Target, a VRR-NUC domain-containing protein: MAEIPHVQNPVIAYAKSTGWFVRRVQWIGRVGAPDAVFSKKGAPTIWIEFKDEDSDTTLMQDREHARMLRAGMLVFVVSNAALGKVLLDRYDPDAI

Starting design, a 91-residue minibinder: MYSFNLKNVDSEDAYSEASKFFKKIEKEKAKEFKKKGINVNANVALSPYYDGKNGSWTFLGFLLDKKTNKAVAELILVVSKKGSKLDIKLL

Backbone model:
Amino acid sequence: MAEIPHVQNPVIAYAKSTGWFVRRVQWIGRVGAPDAVFSKKGAPTIWIEFKDEDSDTTLMQDREHARMLRAGMLVFVVSNAALGKVLLDRYDPDAI
Amino acid sequence: MYSFNLKNVDSEDAYSEASKFFKKIEKEKAKEFKKKGINVNANVALSPYYDGKNGSWTFLGFLLDKKTNKAVAELILVVSKKGSKLDIKLL
Repeated sequence: MAEIPHVQNPVIAYAKSTGWFVRRVQWIGRVGAPDAVFSKKGAPTIWIEFKDEDSDTTLMQDREHARMLRAGMLVFVVSNAALGKVLLDRYDPDAI
Repeated sequence: MYSFNLKNVDSEDAYSEASKFFKKIEKEKAKEFKKKGINVNANVALSPYYDGKNGSWTFLGFLLDKKTNKAVAELILVVSKKGSKLDIKLL
């Protein structure tokens, strides 16, 4: 819960300000979806699960993330807003 | 010394087991930086790659200086049936 204002919201705001298409995500009838998906022309599509520093992903999240990774998706767990920005910049063709 | 082997890289829980091992390494490396007077965020992005060709999971993480929010280290862990290999790049 502390991750929404301190990690998720700042990272999503940064992504939007730097030209990423962003959507918050929930699966219908299934658990373990990452919190948001990020896409930008010239970059791979990135899925991010946000956690605060004192939380771990659940086993159900880990299993779903592993399925997504095996299918060729990029899935990240981010527990720090500054780290989320570093991650987005790493994949951003427009970042310096 | 880190010793960790995956019995089955494709098992339902292989990713979860390997990620817990990586988080342990991140915490240990954060303590090493603290001994040098550098406070880092111990929890970093978990950026796994699945490599079905080589039968491995690769994890990427960063240690960020709490004062500057700049990365001071990049950690790359490869875990497979044959063992684990950790590479650390100081930044």

The site centred on a target strand, Leu74 to Val78, which paired with the binder's first strand. On one side, a target helix bearing Asp62, Arg63, Ala66, Leu69 and Arg70 met aromatic and polar binder residues. On the other, target Ala82, Leu83 and Arg90 lay against the binder's sheet. All structures and binding effects described here were computed, and none was measured.

## Mutant 1

With the binder substitution Glu12Arg, the target was predicted to be held about as tightly as by the starting design, which remained the baseline. Glu12, in a loop, had formed a salt bridge with target Arg63, whereas arginine brought like charges together. Tolerance of this reversal suggested that the bridge contributed little.

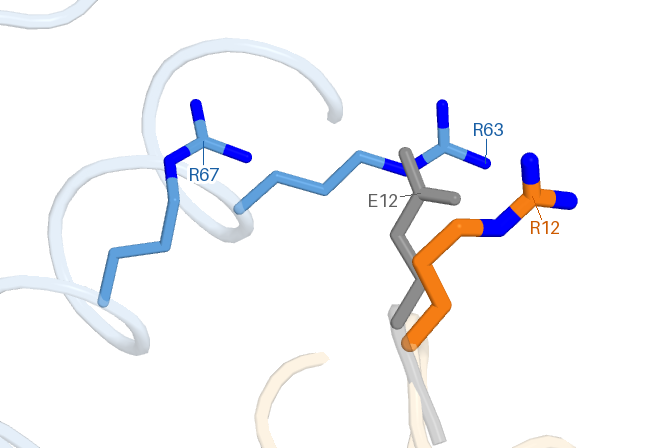
Glu12Arg beside target Arg63 and Arg67, with the old side chain gray, the new one orange and target residues blue. Dashes in these pictures mark polar contacts in a single prediction; only those that persist from model to model count as bonds in the text.

## Mutant 2

Trp57Asn came out behind the baseline in the predictions and was discarded. From the second strand, the tryptophan had covered target Ala66, Leu69 and Arg70. The small, polar asparagine made no lasting contact, probably leaving this patch exposed. Binder contacts with target Ser79 and Leu83 were also lost.

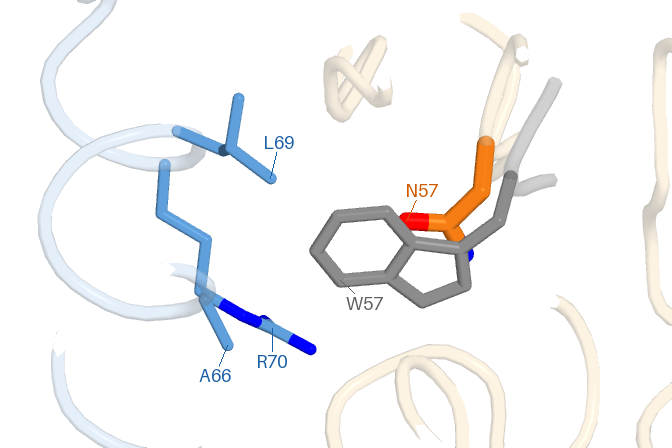
Trp57Asn with target Ala66, Leu69 and Arg70.

## Mutant 3

The binder bearing Tyr49Leu was expected to stick about as well as the baseline and was not adopted. Tyr49, on the first strand, had rested against target Leu74. The shorter leucine did not maintain that contact, which therefore appeared dispensable.

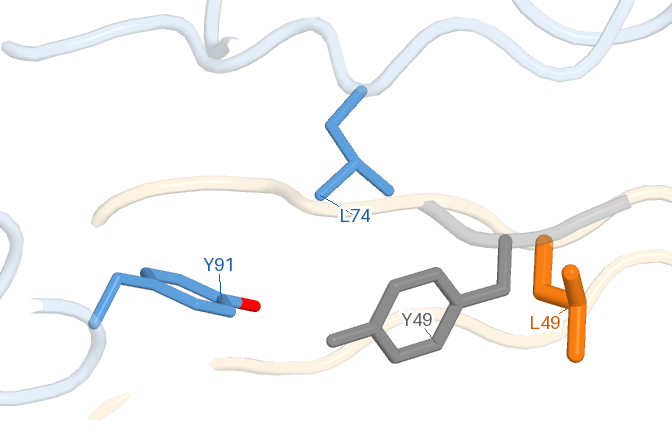
Tyr49Leu with target Leu74 and Tyr91.

## Mutant 4

For modelled binding, Val44Phe was essentially neutral, and the baseline stood. Both side chains lay against target Leu83 from the loop before the first strand. The larger ring found no additional partner, which may be why it brought no benefit.

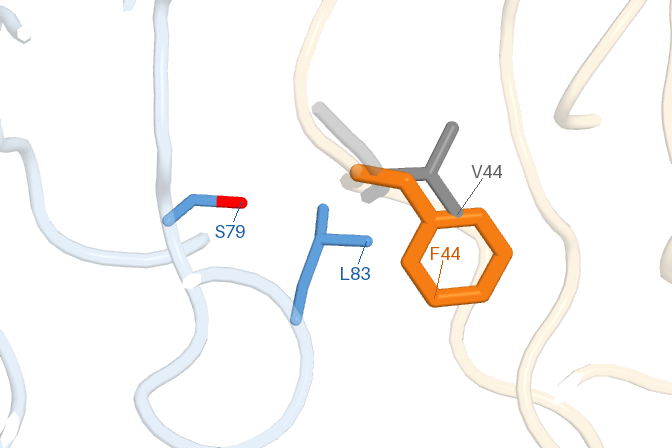
Val44Phe near target Ser79 and Leu83.

## Mutant 5

Under Tyr15Phe, predicted affinity went down, so tyrosine was retained. From the first helix, Tyr15 had contacted target Asp62, Ala66 and Leu69, but phenylalanine held none of them steadily. Binder Ser16 also lost its hydrogen bond to target Asp62, and binder Asp13 its salt bridge to target Arg63. The hydroxyl may have helped seat this whole segment against the partly polar target helix.

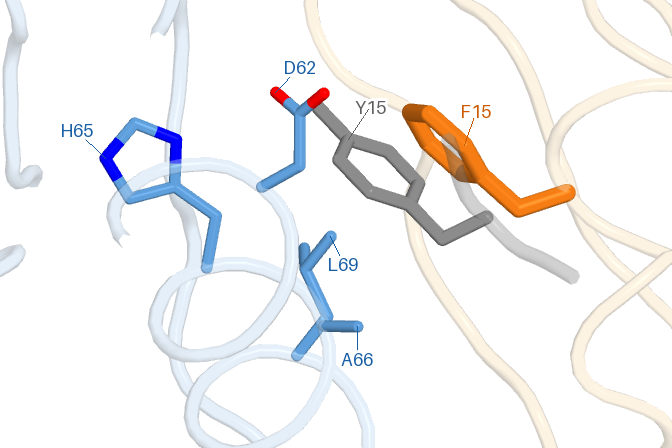
Tyr15Phe with target Asp62, His65, Ala66 and Leu69.

## Mutant 6

With Tyr15Ile + Ser16Asn + Leu46Phe + Pro48Glu, the target was predicted to be held far more weakly, and the set was rejected. In the binder helix, Ile15 reached only target Ala66, and Asn16 lacked the hydrogen bond to target Asp62. On the first strand, Phe46 lay against target Leu74 and Phe76 without the backbone bond to target Val77, while Glu48 gave up proline's contact with target Leu69. Both segments seemed disturbed, but no single substitution could be blamed.

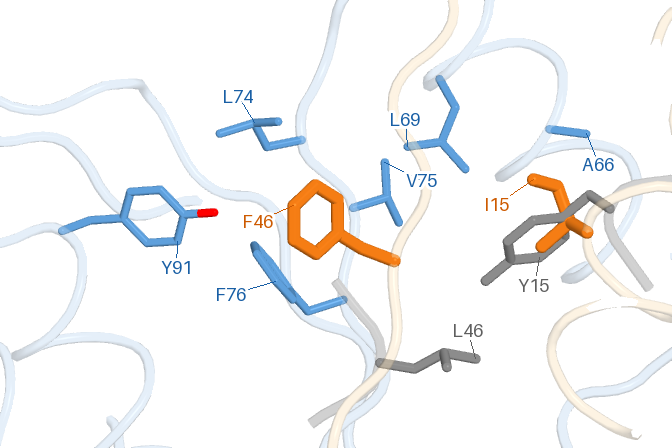
Leu46Phe and Tyr15Ile near target Ala66, Leu69, Leu74 and Phe76, with the old binder superposed on the new pose.

## Mutant 7

Asn41Trp was computed to fall behind the baseline and was dropped. The loop asparagine had only grazed target Glu53 and Asn80, and tryptophan pressed against both. A bulky ring may have suited these polar residues poorly. Elsewhere, binder Glu12 switched its salt bridge from target Arg63 to Arg67, and binder Ser47 left target Phe76.

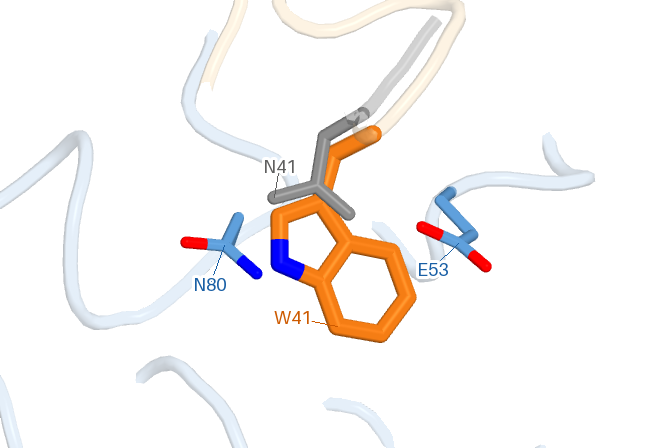
Asn41Trp beside target Glu53 and Asn80.

## Mutant 8

The binder bearing Leu64Phe was expected to stick less well than the baseline, so leucine stayed. On the second strand, phenylalanine kept the contacts with target Ala82 and Leu83 and added Val86, but binder Asn69 came away from target Ala82. The ring possibly crowded this edge despite reaching more of the hydrophobic surface.

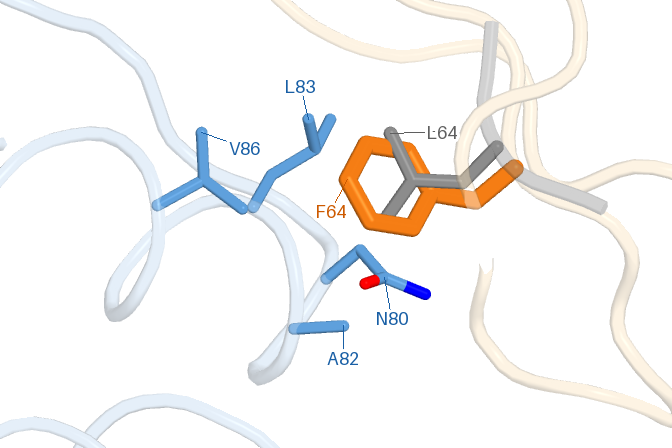
Leu64Phe with target Asn80, Ala82, Leu83 and Val86.

## Mutant 9

For predicted binding, Asp13His + Ser16Asn + Leu60Val + Glu74Gln was strongly detrimental and was not kept. In the baseline, binder Asp13 and Glu74 formed salt bridges with target Arg63 and Arg90, respectively. Binder Ser16 hydrogen-bonded to target Asp62, and binder Leu60 leaned on target Arg90. The mutant could not be placed reliably, leaving its contacts unknown, although losing charge pairing on both flanks was a plausible cause.

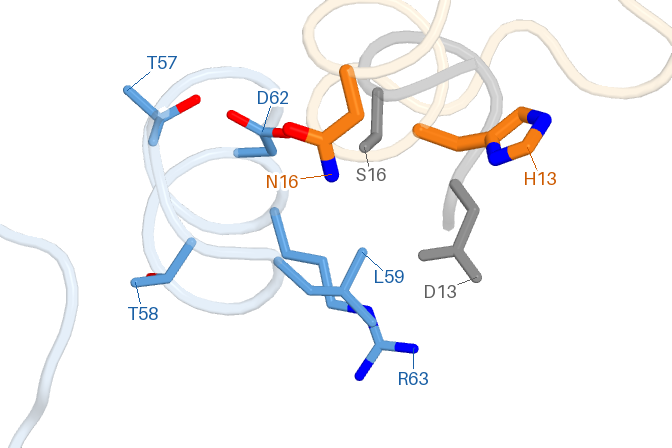
Ser16Asn and Asp13His near target Leu59, Asp62 and Arg63, with the mutant superposed on the earlier design's pose.

## Mutant 10

Under Pro48Ala, computed affinity went up, and this mutant became the baseline. Proline had rested on target Leu69, whereas alanine only brushed Leu69 and Val75, so the contacts did not explain the gain. Proline restricts the backbone and lacks an amide hydrogen, and its removal may have made the first strand a better pairing partner.

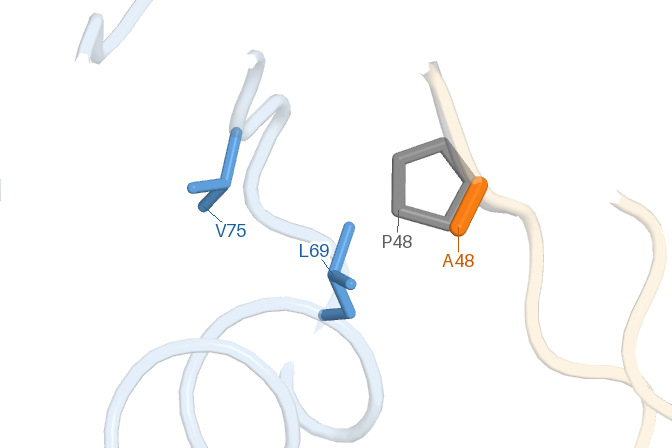
Pro48Ala beside target Leu69 and Val75.

## Mutant 11

With Val44Ile added to Pro48Ala, the target was predicted to be held more weakly, and valine was retained. In this baseline, Val44 made backbone hydrogen bonds with target Ser79 and touched target Leu83. Isoleucine only skimmed target Val77 and Ser79, and binder Ala45 also lost target Leu83. In these surroundings, the extra bulk apparently displaced the loop.

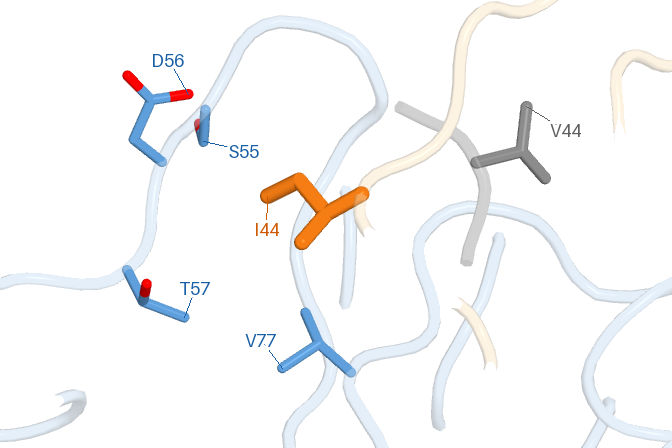
Val44Ile with target Ser55, Asp56, Thr57 and Val77, the old binder being superposed on the new pose.

## Mutant 12

Ser47Ala came out ahead of the baseline in the predictions and was carried forward with Pro48Ala. Both side chains contacted target Phe76 from the first strand, but a methyl group probably suited the aromatic ring better than a hydroxyl did. Hydrogen bonds also appeared between binder Asn43 and target Asp56, and between the backbones of binder Val44 and target Asn80.

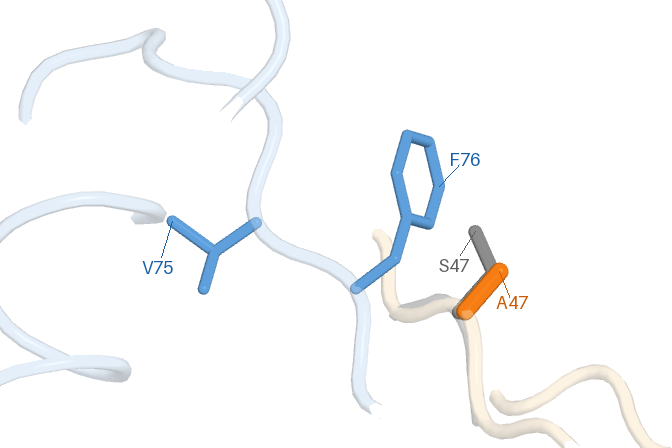
Ser47Ala beside target Val75 and Phe76.

## Mutant 13

The binder bearing Asn41Asp was modelled as sticking less well than the baseline and was set aside. Asn41 by now hydrogen-bonded to target Glu53, whereas aspartate hardly reached it, presumably because the negative charges repelled. The backbone bond between binder Val44 and target Asn80 also disappeared.

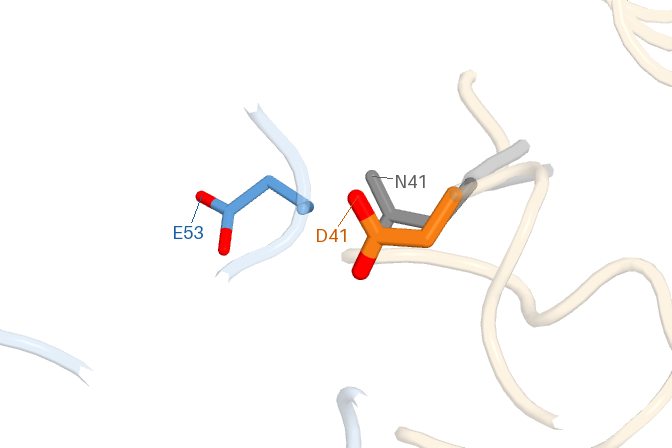
Asn41Asp beside target Glu53.

## Mutant 14

For computed binding, Tyr15Phe + Gly37Lys + Val44Ser + Trp57Leu was highly detrimental, leaving the baseline unchanged. Phe15 kept only target Leu69, Leu57 lost its hold on the target helix, and Ser44 lacked the backbone bonds to target Ser79 and Asn80. Loop position 37 made no stable contact before or after. Pairing between binder Leu46 and target Val77 also broke. The result agreed with the earlier losses at positions 15 and 57, though individual effects could not be separated.

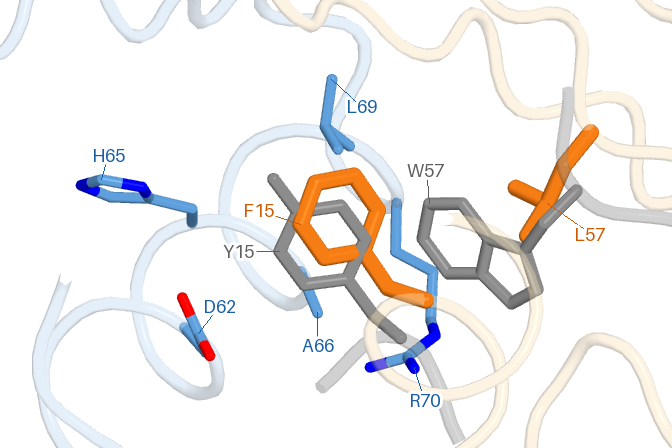
Tyr15Phe and Trp57Leu with target Asp62, His65, Ala66, Leu69 and Arg70.

## Mutant 15

Under Glu12Asp + Val44Ile + Ala45Gly + Leu46Phe, predicted affinity rose, and all four entered the baseline. Asp12 gave up the salt bridge to target Arg63. Ile44 kept the backbone bonds to target Ser79 and lay against target Asn80 and Leu83, while Gly45 made only glancing contacts. Phe46 preserved the backbone bond to target Val77 and added packing against it. Binder Tyr15, Ala47 and Ala48 gained contacts with target His65, Tyr91 and Leu69, respectively, although binder Asn43 and Asn69 lost hydrogen bonds.

Val44Ile had been unfavorable alone, and Leu46Phe had belonged to a rejected set. Flexibility from Gly45, or the alanines already in the strand, may have accommodated the larger residues, but no mutant isolated the cause.

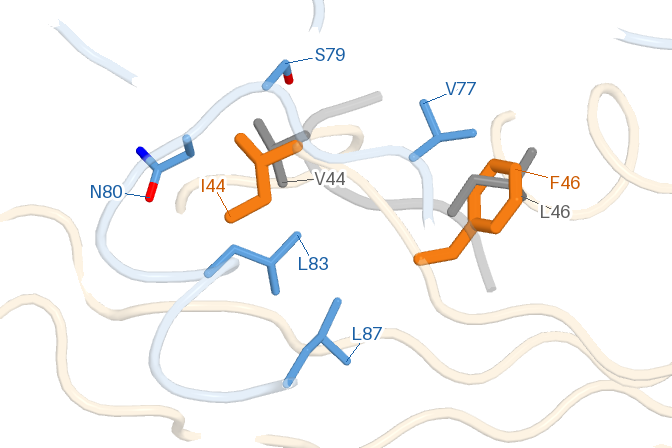
Val44Ile and Leu46Phe with target Val77, Ser79, Asn80, Leu83 and Leu87.

## Mutant 16

With Asn69Val, the target was expected to be held about equally tightly, and asparagine stayed. Valine loosened this loop's contact with target Ala82, and binder Phe62 came off target Arg90. Neither contact appeared critical.

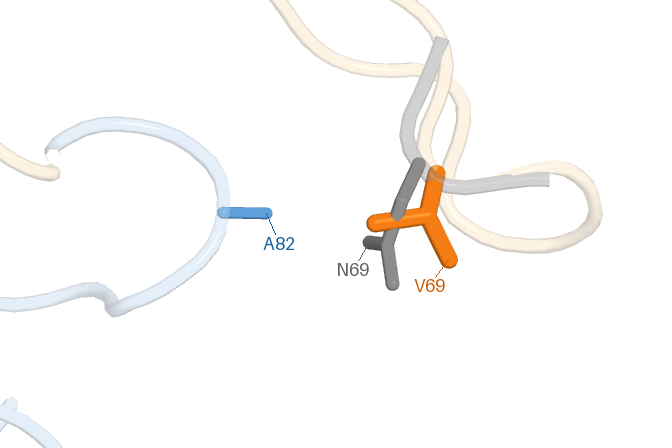
Asn69Val beside target Ala82.

## Mutant 17

Asn43Gln + Phe46Ser + Ala48Gly + Trp57Tyr was predicted to trail the baseline and was not adopted. Gln43 gained packing against target Asn80 and Leu83, and binder Asp12 formed salt bridges with target Arg67 and Arg70. Tyr57 kept target Leu69 and hydrogen-bonded to Arg70, but lost Ala66. Backbone pairing of binder positions 44, 46 and 48 with target Ser79, Val77 and Val75 disappeared, although Ser46 still bonded to the Val77 backbone. The frayed pairing may have outweighed the new contacts.

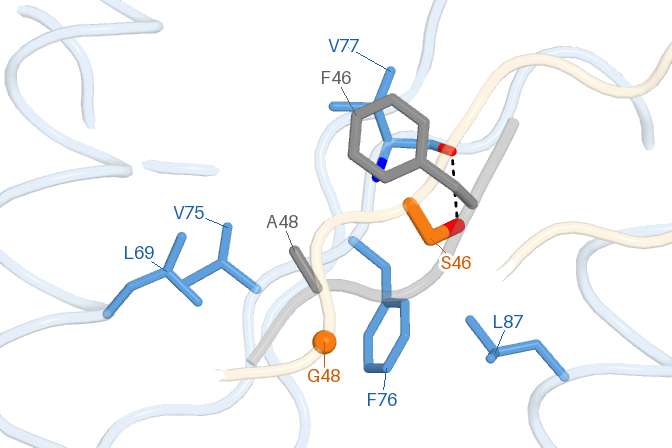
Ala48Gly and Phe46Ser with target Leu69, Val75, Phe76, Val77 and Leu87.

## Final design and target preferences

The best design overall was mutant 15: MYSFNLKNVDSDDAYSEASKFFKKIEKEKAKEFKKKGINVNANIGFAAYYDGKNGSWTFLGFLLDKKTNKAVAELILVVSKKGSKLDIKLL

It carried Glu12Asp + Val44Ile + Ala45Gly + Leu46Phe + Ser47Ala + Pro48Ala and was predicted to bind far better than the starting design.

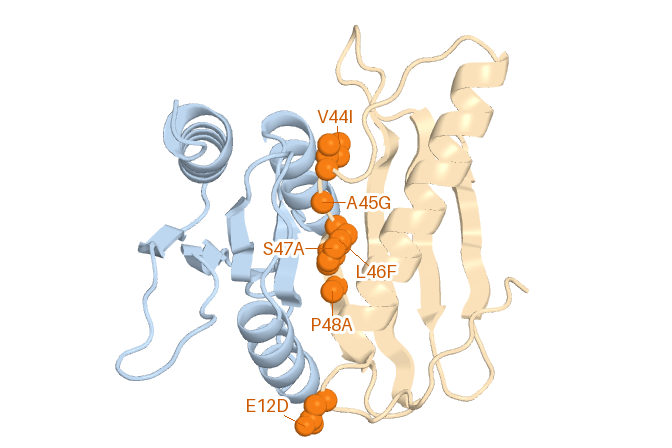
The final complex, with the target pale blue, the binder pale orange and side chains that differ from the start as orange spheres.

At the centre of the site, the predictions favored backbone pairing of binder positions 44, 46 and 48 with target Ser79, Val77 and Val75. The preferred side chains were hydrophobic at 44 and 46 and alanine at 47 and 48, with Ile44 and Phe46 favored only within a set that included Gly45.

On one flank, they favored binder Tyr15, hydroxyl included, and Trp57 over target Ala66 and Leu69. Beside these, binder Asp13, Ser16 and Lys23 supplied polar partners for target Arg63, Asp62 and Asp56. On the other flank, hydrophobic binder Leu60, Phe62 and Leu64 covered the target helix from Ala82 to Tyr91, and binder Glu74 paired with target Arg90. Most of these supporting residues were not varied alone.

Binder positions 12, 49 and 69 tolerated the single substitutions tried. The predictions argued against shrinking Tyr15 or Trp57, placing tryptophan or aspartate at 41, enlarging Leu64 to phenylalanine, keeping proline at 48, or trading backbone pairing for additional side-chain contacts.